# A minibinder against an HTH hxlR-type domain-containing protein from Prevotellaceae

The target is an HTH hxlR-type domain-containing protein from Prevotellaceae.

Target sequence: MVVDPQFPTCPIRNVLSRLCGLDALWVILVLAERVSGSMEQLCWGIVGMKHQQVVSAVRILMEDHLVEKSSGVYRLSPLGQSVLPYVKELVGWCEMQTKC

Starting design, a minibinder of 80 residues: SLNFRGMSFDEAKEKSVEILIEELGLSPEEARRIVDELAEIVEEMAKGDSSARAPLLQPIVAIYIPLYRRRREEAEAAQQ

A model of the two together, with the target as the first chain:
């Protein structure tokens, strides 16, 4: 059976594929550590990611309701907070490097 | 500590199917199809480390559940 990635089931799989990408996981962790941050603060807080990569990751996380923006500052949404323990578990298993 | 301690990857997949049926009310067929897709993501993350596959599947299933519920709520709201 062929599944089009733009159908409802496929969008959820695509969200998980983006979330399991390193860019999105690190943005979540930075926001969890710092509570909130402007786009510029996030770009400086994640060494090894280009500005465009950080912007793209934040946009995706907002589309998936994991990150919200208020007064120019970004933070984890309630949904983002609820998945944070599992994000930390994924990062621990992947042994991802941080360049901070 | 590992929730899927001592499980093979196949056993972890079967456990995940049971969890999705219980938590989301899915048919066995749909739950298995979803677990197969999640297993693909796990294989990519494990990068050939077979001992990581079962431990990675558990948190991925745990993240999947609230995301699925959110999307279902959105779909229901759009129909009203």

The effects on binding described here are plausible, but they are only predictions: structures and outcomes alike are computed, and none has been measured.

## Helix 2 and the middle of helix 3

The first mutant, built like all the others on the reference (the best design so far, here the starting one), carries I41→V. I41 lies on the binder's helix 2, where it rests against the target's R13 and L16. Predicted affinity is essentially unchanged, and the reference stays in place. The modelled pose shifts: V41 makes only light contact with the target's L16 and C20, the binder's L67 gains the target's L66, and the binder's Y68 loses the target's I12. Valine is smaller than isoleucine but still nonpolar, which probably explains why it is tolerated.

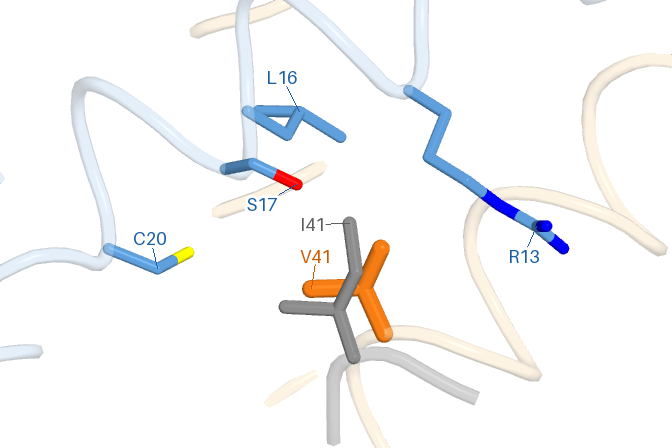
I41→V on the binder, with the target's R13, L16, S17 and C20; the old side chain is gray, the new one orange and the target's residues blue. Here and below, any dashes link polar atoms that lie close in one sampled model; the text follows the consensus of the predictions, so the two can differ.

The next mutant carries Y64→L. Y64 sits on the binder's helix 3 and lies against the target's I12 and L16. The replacement brings a predicted loss of affinity, and the reference is kept. The model does not place L64 reliably, so its contacts cannot be read. Leucine is nonpolar but lacks the aromatic ring, and the loss of that ring is the likely cost.

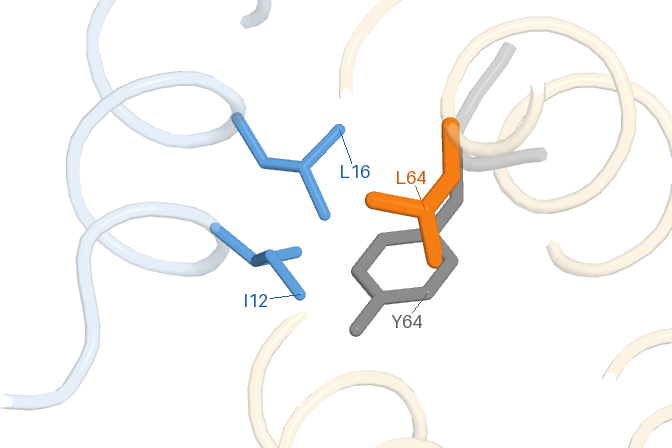
Y64→L on the binder, with the target's I12 and L16.

A62→I puts a larger side chain two positions earlier on helix 3, where A62 touches the target's Y86. The modelled interaction gets weaker, so A62 remains in the reference. No dependable position emerges for I62. A plausible reading is that the space beside Y86 suits a small residue better than a bulky one.

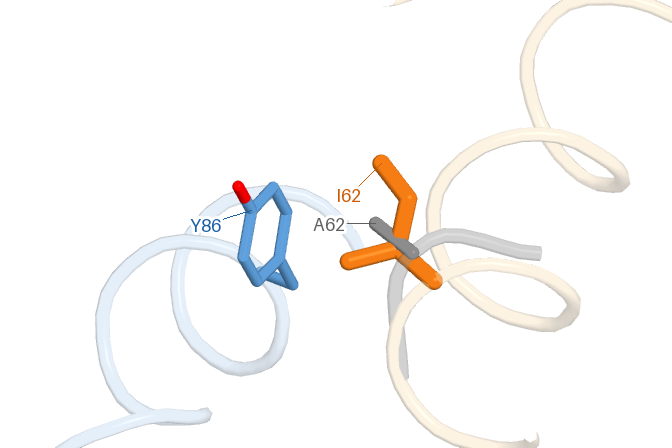
A62→I on the binder, with the target's Y86.

Position 64 is then tested with a polar residue, Y64→Q, in place of the tyrosine that meets the target's I12 and L16. Predicted affinity falls sharply, and the reference does not change. The placement of Q64 is again uncertain. Glutamine lacks the ring, as leucine does, and is also polar beside two nonpolar target residues, which may be why the predicted loss is larger than with leucine.

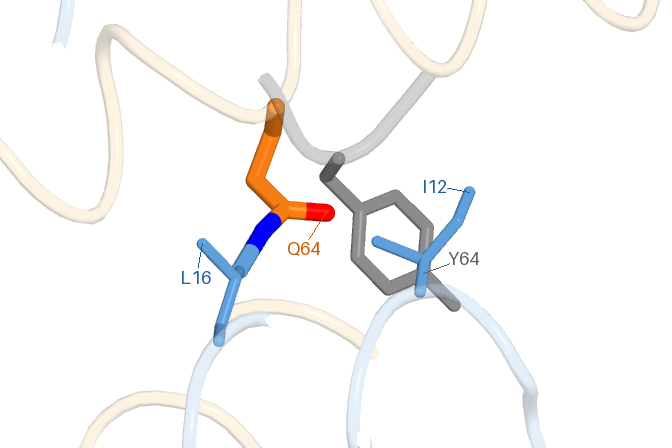
Y64→Q on the binder, with the target's I12 and L16.

R33→Q changes a helix 2 residue that has no lasting contact with the target. The mutant is predicted to bind about as well as the reference, which stands. Q33 makes no lasting contact either. Elsewhere the binder's D49 gains a hydrogen bond to the target's Q97, but this brings no visible benefit. With no contact at position 33 to lose, a neutral result is unsurprising.

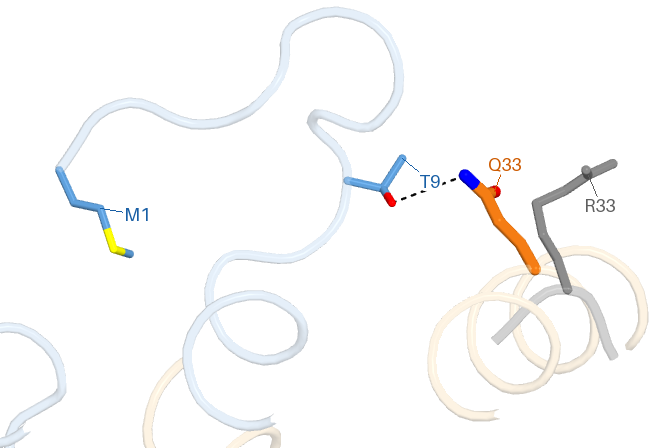
R33→Q on the binder, with the target's M1 and T9.

## The length of helix 3, and residue 40

P59 lies near the start of helix 3, against the target's Y86, E89 and L90. The mutant P59→Y exchanges it for a large aromatic residue. A large predicted loss follows, and P59 is retained. The model gives no trustworthy position for Y59. Proline is compact and rigid, and tyrosine, being much larger, probably does not fit the same space.

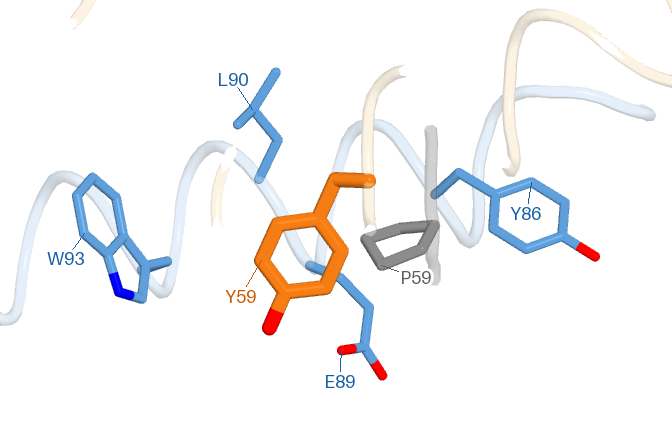
P59→Y on the binder, with the target's Y86, E89, L90 and W93.

The mutant L56→I/R71→E makes two replacements on helix 3. L56 rests on the target's W93, while R71 touches the target's I12 and forms a salt bridge with its D64. Together the replacements raise predicted affinity, and the double mutant becomes the reference. I56 still meets W93 and E71 still meets I12, but the salt bridge is gone, the pose shifts, and the binder's E74 loses its hydrogen bond to the target's H65. The contacts do not explain the gain, and nothing here shows which replacement is responsible.

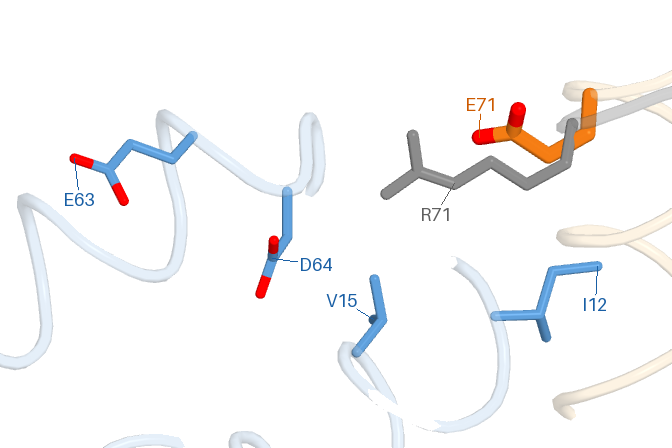
R71→E on the binder, with the target's I12, V15, E63 and D64.

E40→D returns to helix 2, where E40 forms a salt bridge with the target's R13. Predicted affinity stays level, so the reference keeps E40. D40 makes no lasting contact with the target. Aspartate has the same charge but a shorter side chain, which probably cannot keep hold of R13. The salt bridge therefore seems to add little to the modelled interaction.

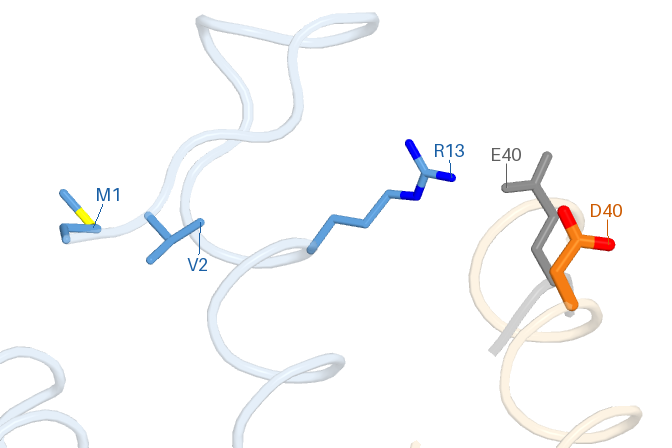
E40→D on the binder, with the target's M1, V2 and R13.

## The loop at residue 49 and the W93 edge

D49 belongs to the loop between helices 2 and 3 and has no lasting contact with the target in the reference. The mutant D49→R reverses its charge and lengthens its side chain. The modelled interaction gets stronger, and R49 is carried forward. It lightly contacts the target's W93 and Q97. The longer side chain probably allows this reach, although such slight contacts may not account for the whole gain.

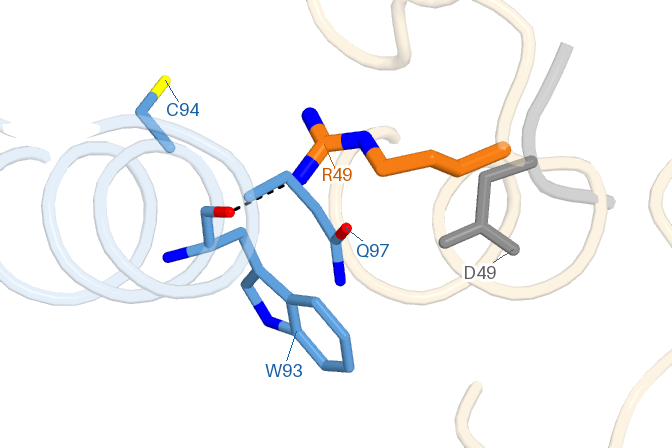
D49→R on the binder, with the target's W93, C94 and Q97.

I41→L/P59→V combines a helix 2 replacement with one on helix 3. In the current reference, I41 touches the target's L16 and C20, and P59 touches its Y86, E89 and L90. Predicted affinity drops by a wide margin, and neither replacement is kept. Neither new side chain is placed with confidence. Valine lacks proline's rigid ring, which may matter at position 59, but the two effects cannot be separated.

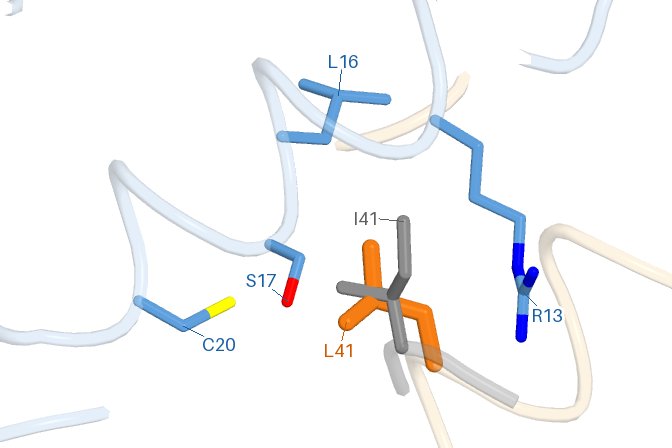
I41→L on the binder, with the target's R13, L16, S17 and C20.

The mutant I56→V trims the isoleucine that rests on the target's W93. It shows a predicted loss, and I56 stays in the reference. V56 still reaches W93, and the binder's R70 gains the target's L79, but the binder's P55 no longer touches W93. Valine is smaller than isoleucine, so weaker coverage of the tryptophan is a reasonable explanation.

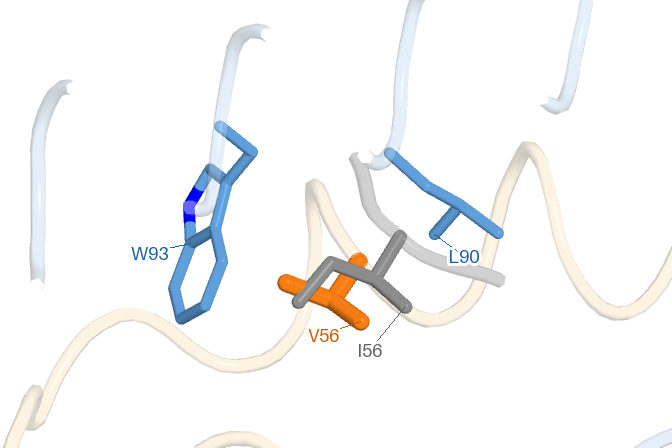
I56→V on the binder, with the target's L90 and W93.

## The nonpolar seam around L16

L67, on helix 3, lies among four nonpolar target residues: I12, V15, L16 and L79. The mutant L67→Q puts a polar side chain there. Predicted affinity decreases greatly, and the reference keeps its leucine. The model cannot settle where Q67 goes. A polar group in such nonpolar surroundings is the probable cause.

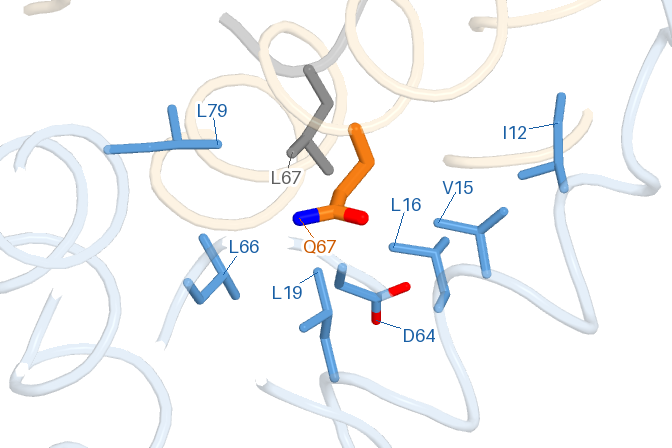
L67→Q on the binder, with the target's I12, V15, L16, L19, D64, L66 and L79.

I41→F enlarges the helix 2 residue that touches the target's L16 and C20. The result is a predicted loss, and isoleucine remains. F41 sits against the target's L16 and S17 but gives up C20, while the binder's R70 gains L79. Phenylalanine is nonpolar too, so its larger size is the likelier problem.

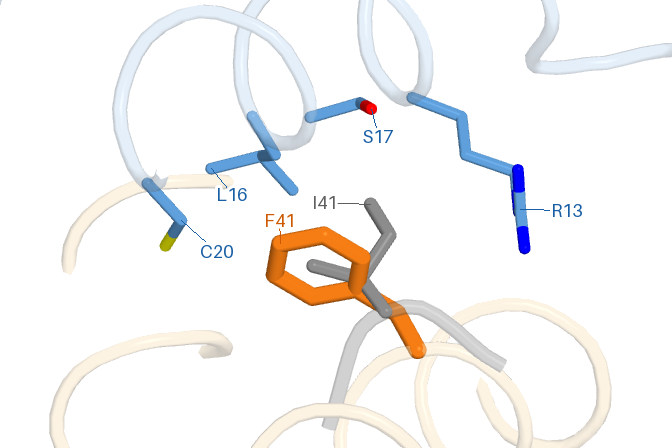
I41→F on the binder, with the target's R13, L16, S17 and C20.

On helix 3, I63 fills a pocket formed by the target's L16, L19, V83 and Y86. The mutant I63→T replaces it with a smaller, more polar residue. The modelled interaction becomes much weaker, and I63 is kept. T63 has no well-defined position in the model. Threonine offers less nonpolar surface to these neighbors, which probably accounts for the loss.

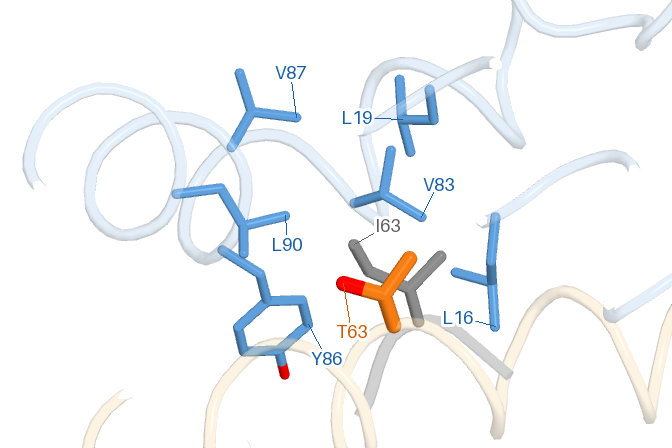
I63→T on the binder, with the target's L16, L19, V83, Y86, V87 and L90.

L38→Q changes a helix 2 residue that only grazes the target's L16. Predicted affinity falls steeply, and the reference is unchanged. Q38 grazes L16 just as leucine does, and the binder's R70 even gains L79, so the contacts do not explain the result. The switch from a nonpolar to a polar side chain may be costly in itself, but that is a tentative reading.

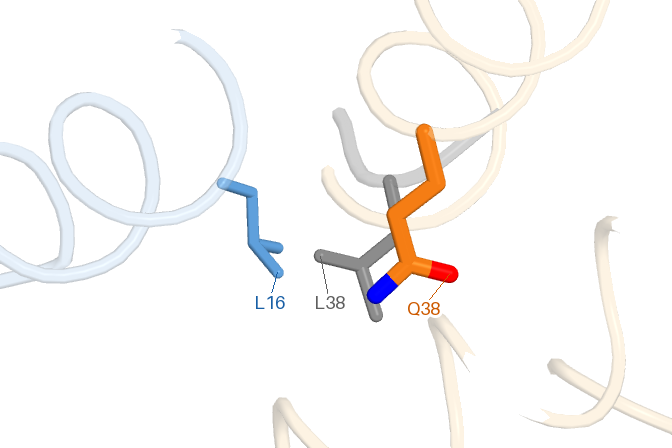
L38→Q on the binder, with the target's L16.

## The prolines of helix 3

P59→R places a long, positively charged side chain where proline touches the target's Y86, E89 and L90. The predicted loss is large, and P59 stays. R59 has no reliable placement, so no pairing with the acidic E89 can be claimed. As with the other replacements here, the compact proline ring is gone, and arginine adds both length and charge.

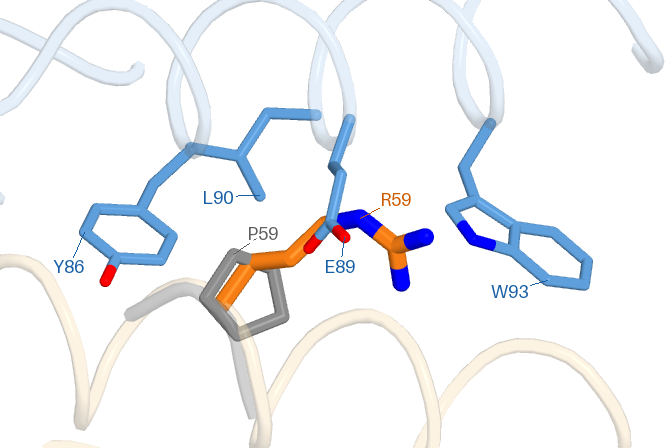
P59→R on the binder, laid onto the earlier design's pose, with the target's Y86, E89, L90 and W93.

P66, further along helix 3, makes slight contact with the target's L79 and V83. The mutant P66→I replaces it with a more extended nonpolar residue. Predicted affinity rises strongly, and the mutant becomes the reference. I66 now lies against the target's S82, V83 and Y86, while the binder's I60 gains L16 and its R70 gains L79. The fuller nonpolar contact is the likely source of the gain.

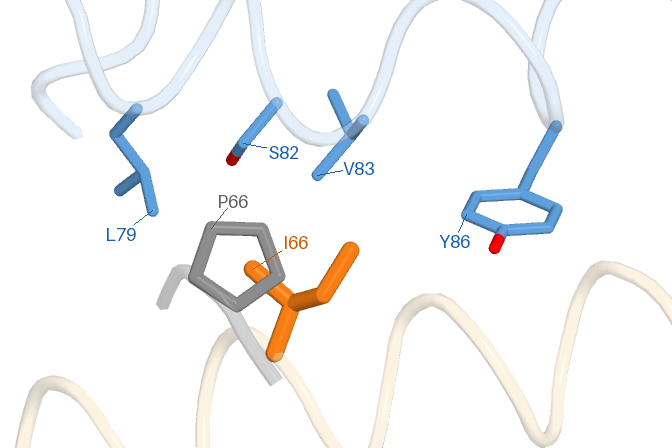
P66→I on the binder, with the target's L79, S82, V83 and Y86.

## The complete complex

This last mutant is the best design overall, with a much higher predicted affinity than the starting one. It carries L56→I, R71→E, D49→R and P66→I.

Final design: SLNFRGMSFDEAKEKSVEILIEELGLSPEEARRIVDELAEIVEEMAKGRSSARAPILQPIVAIYIILYRREREEAEAAQQ

In its model, the binder's helix 3 supplies most of the contacts. Helix 2 adds E37 and E40 at the target's R13, I41 at L16, S17 and C20, and M45 at C20 and L90. From the loops, R5 reaches W93 and R49 reaches Q97.

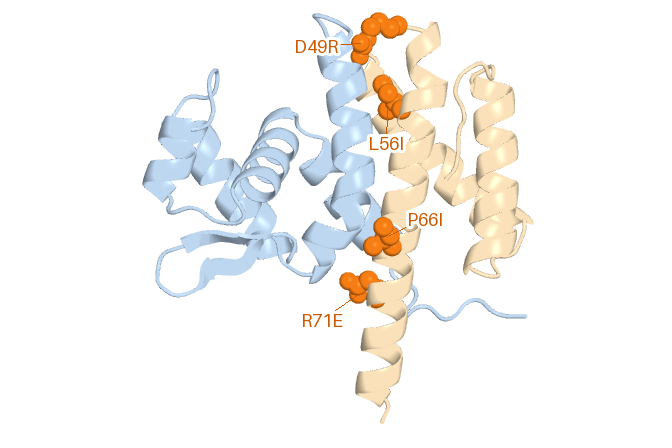
The whole final complex, with the target in pale blue, the binder in pale orange and the side chains that differ from the start as orange spheres.

## What this target wants from a binder

The predictions favor a mostly nonpolar helix laid along the target's I12, L16, L79, V83, Y86 and L90. On that helix, positions 63 and 67 carry the center of the interface and call for sizeable nonpolar side chains: threonine at 63 and glutamine at 67 are both predicted to be very costly. Position 66 favors isoleucine over proline, since it reaches S82, V83 and Y86.

Position 64 favors tyrosine. Leucine weakens the modelled interaction and glutamine weakens it more, so both the aromatic ring and the avoidance of a purely polar side chain seem to matter. Position 62 favors a small residue beside Y86. Position 59 favors proline: tyrosine and arginine each bring large predicted losses, and valine fails in company with I41→L, so its own share is unknown.

Around W93, isoleucine at position 56 is favored over valine. Its advantage over leucine is unproven, because it arrives together with R71→E, and the value of glutamate at 71 is equally unresolved. Arginine at 49 is favored over aspartate, with light contacts near W93 and Q97.

On helix 2, position 41 suits a nonpolar side chain of moderate size: valine matches isoleucine, phenylalanine is worse, and leucine has been tried only alongside P59→V. Position 38 should stay nonpolar, although its contacts do not show why. Positions 33 and 40 look tolerant of the changes tried, and losing the salt bridge to R13 has little predicted effect. The main things to avoid are polar replacements along the nonpolar seam and added bulk at positions 41 and 62.